The starting design is an antibody Fv set against the cyclin N-terminal domain of G2/mitotic-specific cyclin-4 from Candida albicans.

Target sequence: EIFNYLHELENKFTPDPNYMDFQDDLKWEMRAVLIDWVVQVHARFNLFSETLYLTVNYIDRFLSKRRVSLSRFQLVGAVALFIAAKYEEINCPTVQEIAYMADNAYSIDEFLKAERFMIDVLEFDL

Starting design: VH: QVQLQESGPGLVKPSQTLSLTCSFSGFSASILSSNVGWIRQPSGKGLEWLAYISAFGYIHYNPSLKSRLTISKDTSKNQVSLKITSVTAADTAVYFCARADFRVFDYWGQGTLVTVSS VL: DIQMTQSTSSLSASVGDRVTITCRASQRINKKLAWYQQKPGKAVKLLIYYASSLQSGVPSRFSGSGSGTDYTLTISSLQQEDFATYFCQQYEEFPLTFGQGTKLEIK

Modelled complex:
């Protein structure tokens, strides 16, 4: 019973390894660009390594469940980092600081709406 | 390591479109993951920022020239382009492209002189 | 738009001198300030970012300071190769803007 429960939890938090196959606008090389940007932002805020691992997991899980346009792709990374930082960090970056690092491509309102949406999609078993 | 090279026409007639290209080269140089800006400098004058394109394709233009500027990336050629329409003598300058790290220009090209003259 | 002012257009100094170049923003920029060096025939070089952080490969005689609207670049002991024009740049908001430049000349 305990091993079955642990396996169910692992499956719930494991992204689809082929999720780019059903994405309309995204390719694996674009994921590499997004992860590189996330790594740079993570380093600039001097965040814990656990925060980075969670961010990548949240990105992959979200993209496994929802189609994302190219114009919203960076927002997925930014929101995932913000959510992960709120769980792992003592001094979490503000939403304004995260939006700044995305070259203000998204308004604070768009960011906060995307945050709520991502939490819903991931069923907040973060 | 990262090297940027501007390419332009040298001489352009008034009212024409000025086209500039920034080529990335060197080890690990890719515009797919790079932010790129264009800056110009008239002879004996200061630096004027023109345009910025992020790694994700988000674009900012200098509002004083916004209607005349177009910036784009060509990832297959590892190049960024800038077009300036309806040029006048005031557009005579050295034009630089530069890679940006979060809006700070850490690598600059050598610059290319463009003269607008009939 | 944020305007950047370098009130001194040129300075004269001798090798070994301590030199300070100033830059003022028209509004607070939260230390989002970079310093650049320009020499004739050479690519523009980043010296300082985030007001005081030294770019890799830049000699330690260069330092930056400031907060709010007032920022400085200091060269602690001037070398022959430091005679150049120096620009500040804010990156708090678009449009990105530069100071007019300060030319550092040999005395």
């Amino acid at each position: 019973e305990i091993f079955n429960y642990l396996h169910e939890l692992e499956n719930k938090f494991t992204p689809d390894p082929n999720y780019m196959d059903f994405q309309d606008d995204l390719k694996w090389e674009m994921r590499a660009v997004l992860i590189d940007w996330v790594v740079q932002v993570h380093a600039r805020f001097n965040l814990f390594s656990e925060t980075l691992y969670l961010t990548v997991n949240y990105i992959d899980r979200f993209l496994s469940k929802r189609r994302v346009s190219l114009s919203r792709f960076q927002l997925v990374g930014a929101v995932a980092l913000f959510i992960a930082a709120k769980y792992e960090e003592i001094n979490c970056p503000t939403v304004q600081e995260i939006a700044y690092m995305a070259d203000n491509a998204y308004s604070i309102d768009e960011f906060l709406k995307a945050e709520r949406f991502m939490i819903d999609v991931l069923e907040f078993d973060l | 390591q990262v090297q940027l090279q501007e390419s332009g026409p040298g001489l352009v007639k008034p009212s024409q479109t000025l086209s500039l290209t920034c080529s990335f080269s060197g080890f690990s140089a890719s515009i797919l993951s790079s932010n790129v800006g264009w800056i110009r400098q008239p002879s004996g004058k200061g630096l004027e920022w023109l345009a910025y394109i992020s790694a994700f394709g988000y674009i900012h233009y200098n509002p004083s020239l916004k209607s005349r500027l177009t910036i784009s990336k060509d990832t297959s050629k590892n190049q960024v382009s800038l077009k300036i329409t309806s040029v006048t003598a005031a557009d005579t300058a050295v034009y630089f492209c530069a890679r940006a790290d979060f809006r700070v220009f850490d690598y600059w090209g050598q610059g290319t002189l463009v003269t607008v003259s009939s | 738009d944020i305007q950047m002012t370098q009130s001194t257009s040129s300075l004269s100094a001798s090798v070994g001198d301590r030199v300070t170049i100033t830059c003022r923003a028209s509004q607070r920029i939260n230390k989002k300030l970079a310093w650049y060096q320009q020499k004739p025939g050479k690519a523009v070089k980043l010296l300082i970012y985030y007001a005081s952080s030294l770019q890799s490969g830049v000699p330690s005689r260069f330092s930056g300071s400031g907060s709010g609207t007032d920022y400085t670049l200091t060269i602690s002991s001037l070398q022959q190769e430091d005679f150049a024009t120096y620009f500040c740049q804010q990156y708090e908001e678009f449009p990105l803007t530069f100071g007019q430049g300060t030319k550092l000349e040999i005395k």

All structures and binding outcomes here are predictions, with no experimental measurements behind them. Numbering is sequential along each chain rather than by an antibody scheme. Binder residues are marked VH or VL, and unmarked residues belong to the target.

VH F56 in CDR-H2 lies against the helical residues V33, L34, W37, F73 and Q74, and VH F102 in CDR-H3 against W37, Q40, V41, R44 and M101. VH Y52, VH H60 and VH R103 converge on the loop residue D103, while VH D101 pairs with R44. Y100 meets VH R103, VL K32 and VL Y91. VH L32 touches V33, and VH Y58 touches A105.

The first mutant, VL K32N, replaces a CDR-L1 lysine that rests against Y100. Predicted binding is weaker, and the starting design remains the running best. The asparagine keeps that contact and hydrogen-bonds to R44. New hydrogen bonds also appear elsewhere, but VH Y52 leaves D103 and VH F56 leaves F73, which may outweigh them.

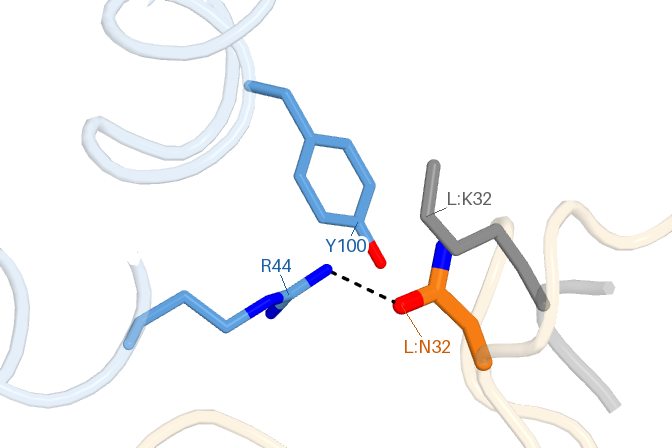
VL K32N is shown with R44 and Y100, with the old side chain gray, the new one orange and target residues blue. These views use one predicted model apiece and draw its polar contacts as dashes; only those that persist from model to model count as bonds in the text.

VH H60Y changes a CDR-H2 histidine that hydrogen-bonds to the D103 backbone. Predicted affinity is higher, and the substitution is carried forward. Tyrosine keeps the bond and also lies against D103, while VH Y52 loses its hold there. The larger ring may fit this loop more closely.

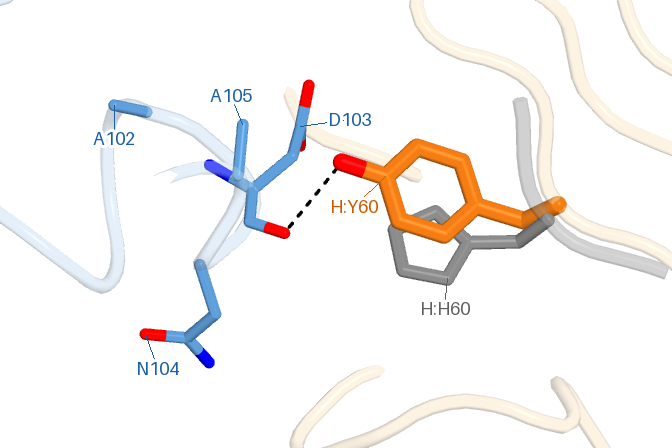
VH H60Y is shown with A102, D103, N104 and A105.

In CDR-H1, VH S33Y enlarges a serine that only grazes V33. Predicted binding is essentially unchanged, so the serine stays. The ring reaches A32, V33 and D36, but covering this extra helical surface apparently adds little.

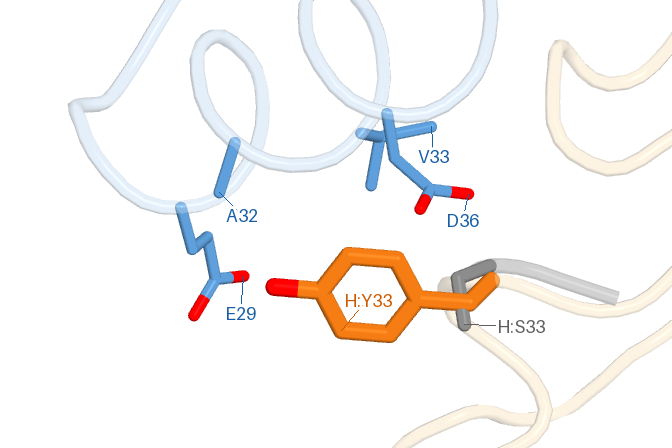
VH S33Y is shown with E29, A32, V33 and D36.

VH S54Y makes the same exchange in CDR-H2, at a serine in marginal contact with D103. The modelled interaction gets much weaker. The mutant cannot be placed reliably on the target, possibly because there is no room for a ring beside the loop.

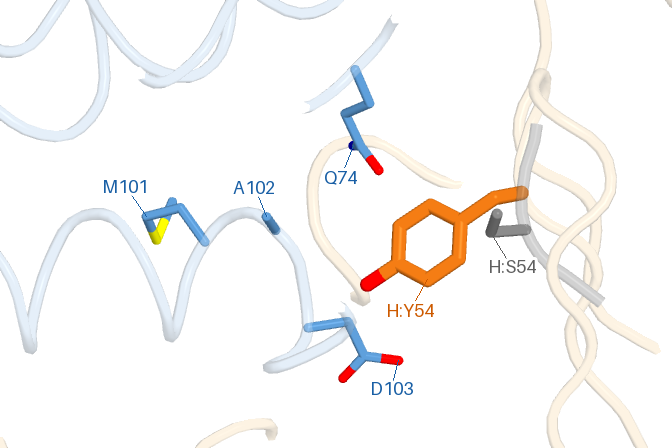
VH S54Y is shown with Q74, M101, A102 and D103.

VH R103K alters an arginine that lies against Y100 and D103, hydrogen-bonding to the backbone and side chain of the former and forming a salt bridge with the latter. The result is a predicted loss. Lysine retains the salt bridge and still touches Y100, but the hydrogen bonds vanish and VH L32 leaves E29 and V33. Charge alone seems not to replace the several donors of a guanidinium group.

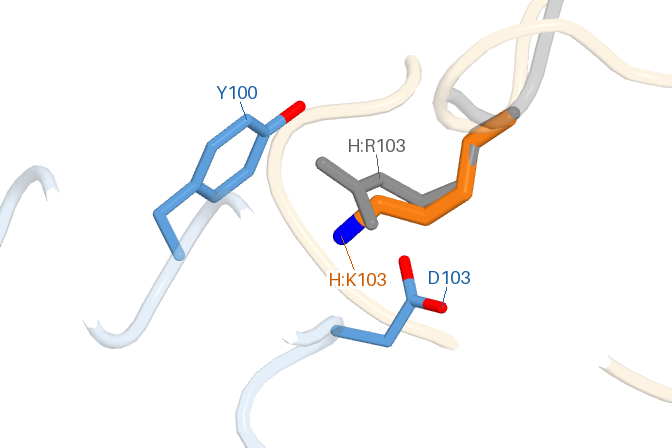
VH R103K is shown with Y100 and D103.

VH Y60R removes the tyrosine that touches D103 and bonds to its backbone. It is predicted to be tolerated, without displacing the running best. Arginine only brushes N104, and VH Y58 trades contacts it had acquired with S71 and Y106 for one with D103. VH Y52 regains its bond to D103, which may compensate.

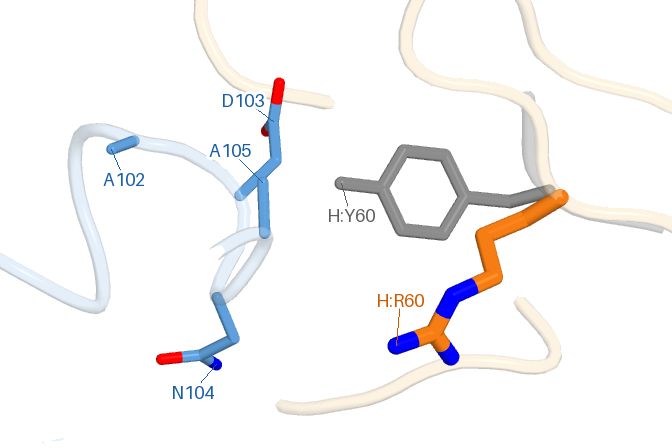
VH Y60R is shown with A102, D103, N104 and A105.

VL K32Y puts an aromatic ring in place of the lysine beside Y100. Predicted affinity is far lower, and no dependable binding arrangement emerges. Since asparagine also fares worse, the site may favor lysine's charge or its slender, flexible chain.

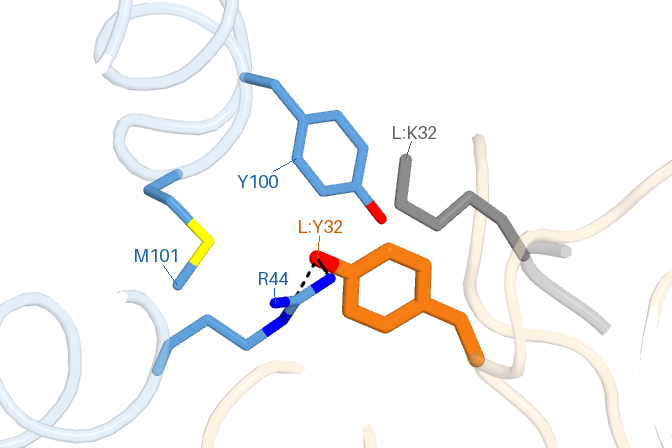
VL K32Y is shown with R44, Y100 and M101.

VH F56T shrinks the phenylalanine lying among V33, L34, W37, F73 and Q74. This is predicted to be severely damaging. The mutant's position is uncertain, but threonine is probably too small and polar to cover this largely hydrophobic patch.

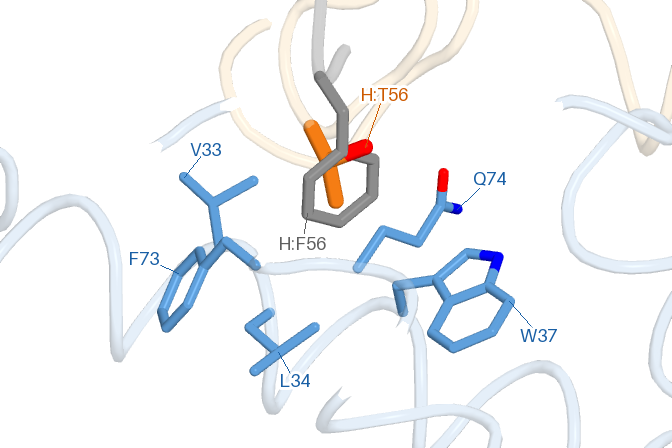
VH F56T is shown with V33, L34, W37, F73 and Q74.

VH F102R exchanges the ring that contacts W37, Q40, V41, R44 and M101 for a charged chain. A large predicted loss follows, with no well-defined complex. A positive charge is likely ill suited to nonpolar surroundings next to R44.

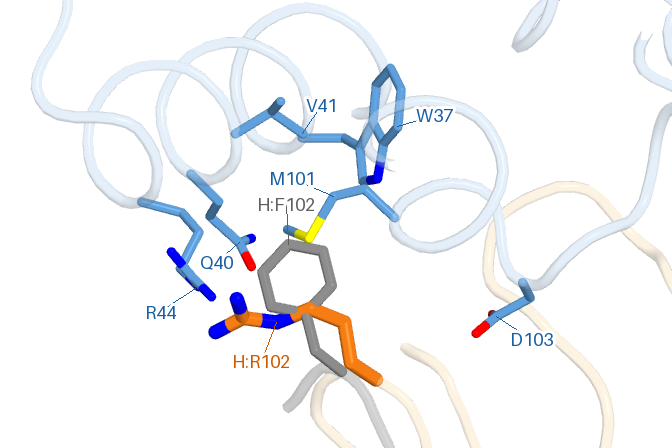
VH F102R is shown with W37, Q40, V41, R44, M101 and D103.

VH R103G deletes the side chain bonded to both Y100 and D103. Predicted binding is far weaker, and the contacts cannot be assigned with confidence. Glycine cannot supply even the salt bridge that lysine keeps, and it may also loosen CDR-H3.

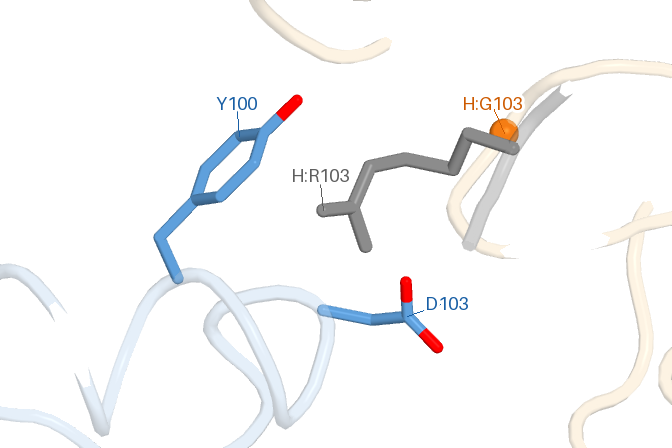
VH R103G is shown with Y100 and D103.

VH Y58T shortens a CDR-H2 tyrosine that, in the running best, touches Q74, A105 and Y106 and hydrogen-bonds to Y106 and the S71 backbone. The modelled interaction gets stronger, and this substitution joins VH H60Y. Threonine touches only A105, but VH Y52 bonds to D103 again, and VH Y60 exchanges its packing against D103 for a bond to the N104 backbone. The smaller residue may let its neighbors settle better on the loop.

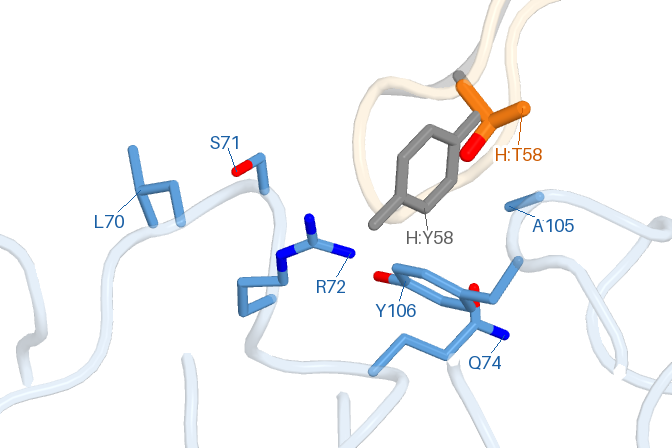
VH Y58T is shown with S71, Q74, A105, Y106 and nearby residues.

In CDR-H3, VH D101Y replaces the aspartate paired with R44. Predicted affinity is about the same, and the aspartate is retained. Tyrosine rests against Q40 and VH R103 gains a hydrogen bond to Y100. These may offset the loss of the salt bridge, of the VH L32 contacts and of the contact between VH F102 and R44.

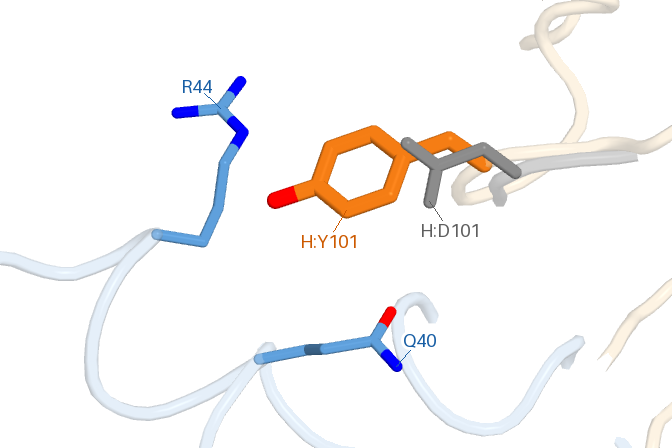
VH D101Y is shown with Q40 and R44.

VH L32K introduces a charge where a CDR-H1 leucine touches E29 and V33. The modelled interaction holds roughly steady, and the running best stands. Lysine forms a salt bridge with E29 in place of the leucine's packing, in what appears to be an even trade.

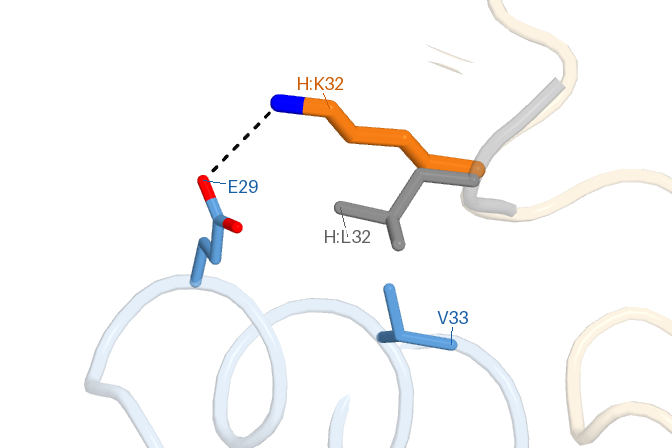
VH L32K is shown with E29 and V33.

VH Y52N replaces a CDR-H2 tyrosine that now lies against D103 and hydrogen-bonds to it. Predicted binding is much weaker. Asparagine makes no lasting target contact, and although VH Y60 and VH F102 gain some packing, VH L32 loses V33, VH T58 loses A105 and VH Y60 loses N104. Because VH H60Y gave a predicted gain while breaking the VH Y52 contact, the ring may matter as a support for its neighbors too.

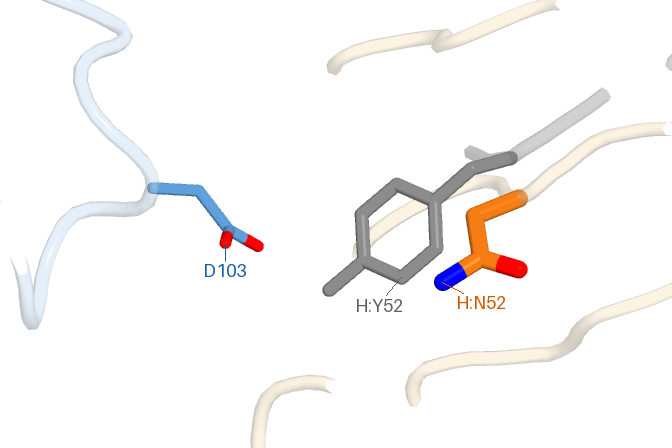
VH Y52N is shown with D103.

VH F56K puts lysine in place of the ring that meets V33, L34, W37, F73 and Q74. The predicted loss is large, and the resulting placement is unreliable. Burying a charge in this nonpolar patch is probably costly.

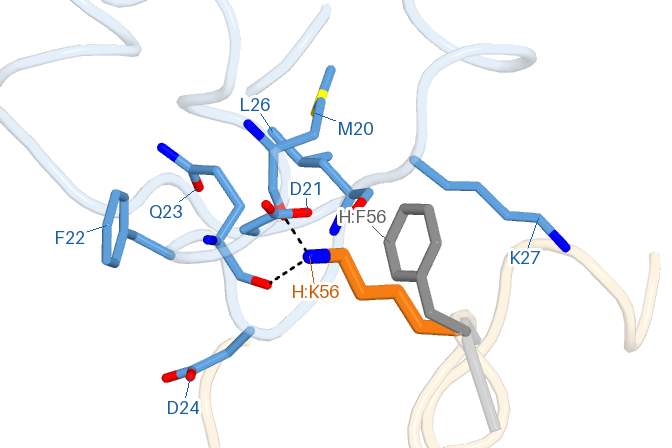
VH F56K is shown with M20 to D24, L26 and K27, with the previous binder superimposed on the new pose.

VH F56T removes that same ring again, this time with VH Y58T present. Predicted affinity is once more far lower, with no trustworthy structure. Taken together, the mutants at this position suggest a need for a large hydrophobic side chain.

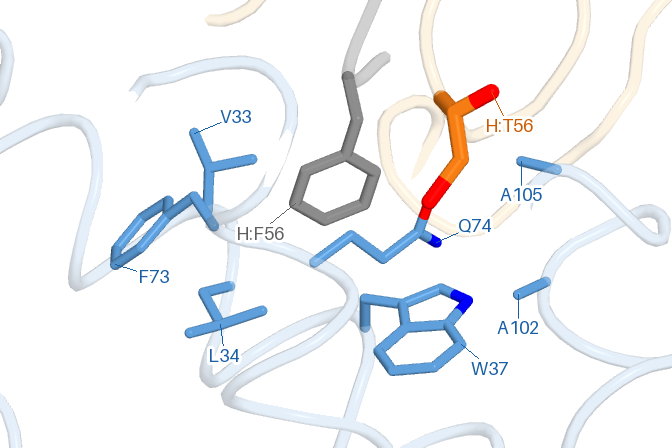
VH F56T is shown with V33, L34, W37, F73, Q74, A102 and A105.

In CDR-L3, VL Y91V changes a tyrosine that hydrogen-bonds to Y100 through its own backbone. The substitution is predicted to be advantageous and enters the running best. Valine makes the same bond and nothing else shifts at the interface, so the contacts do not explain the gain.

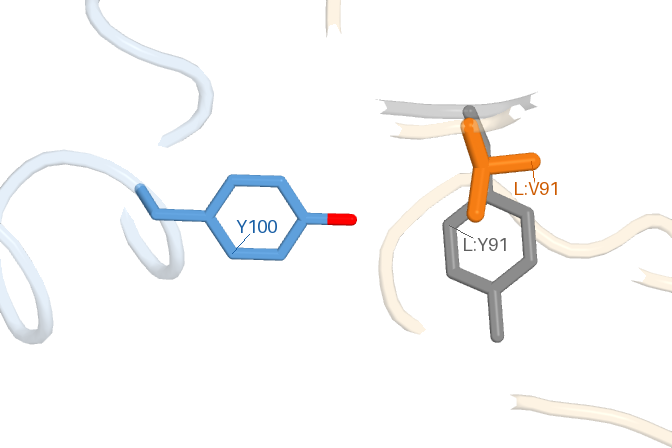
VL Y91V is shown with Y100.

VH F102T places a small polar residue where phenylalanine meets W37, Q40, V41, R44 and M101. The modelled interaction gets weaker. Threonine hydrogen-bonds to Q40 and touches Y100 and M101, while VH D101 switches from R44 to Q40. The new polar bonds probably cannot make up for uncovering W37 and V41, though the predicted loss is smaller than with arginine.

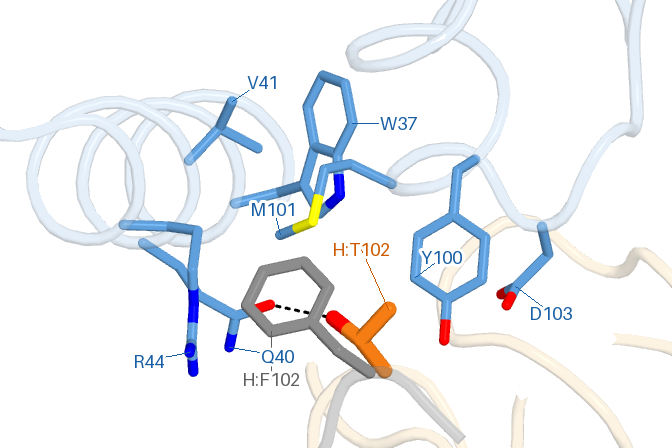
VH F102T is shown with W37, Q40, V41, R44, Y100, M101 and D103.

The best design overall combines VH H60Y, VH Y58T and VL Y91V. Its predicted binding is far stronger than that of the starting design, and its interface is modelled with confidence.

Final design: VH: QVQLQESGPGLVKPSQTLSLTCSFSGFSASILSSNVGWIRQPSGKGLEWLAYISAFGTIYYNPSLKSRLTISKDTSKNQVSLKITSVTAADTAVYFCARADFRVFDYWGQGTLVTVSS VL: DIQMTQSTSSLSASVGDRVTITCRASQRINKKLAWYQQKPGKAVKLLIYYASSLQSGVPSRFSGSGSGTDYTLTISSLQQEDFATYFCQQVEEFPLTFGQGTKLEIK

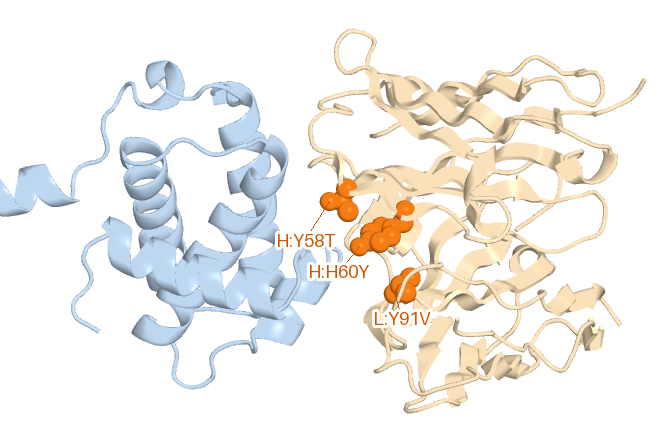
The whole final complex is shown with the target pale blue, the binder pale orange and the side chains that differ from the start as orange spheres.

The predictions favor a binder that covers the helical surface around W37 with large hydrophobic rings, here VH F56 and VH F102, and holds Y100 and the D103 loop through polar contacts. That hold is best served by arginine at VH 103, tyrosine at VH 52 and lysine at VL 32. Tyrosine is favored over histidine at VH 60, where arginine does about as well. Smaller residues are preferred to tyrosine elsewhere: serine at VH 54, threonine at VH 58 and valine at VL 91. VH 32, VH 33 and VH 101 accept the substitutions tried with no predicted gain, so an added contact or salt bridge is not enough in itself. The changes to avoid, on these predictions, are charged or small polar residues at VH 56 and VH 102, bulk at VH 54, shortening of VH Y52 or VH R103, and asparagine or tyrosine at VL 32.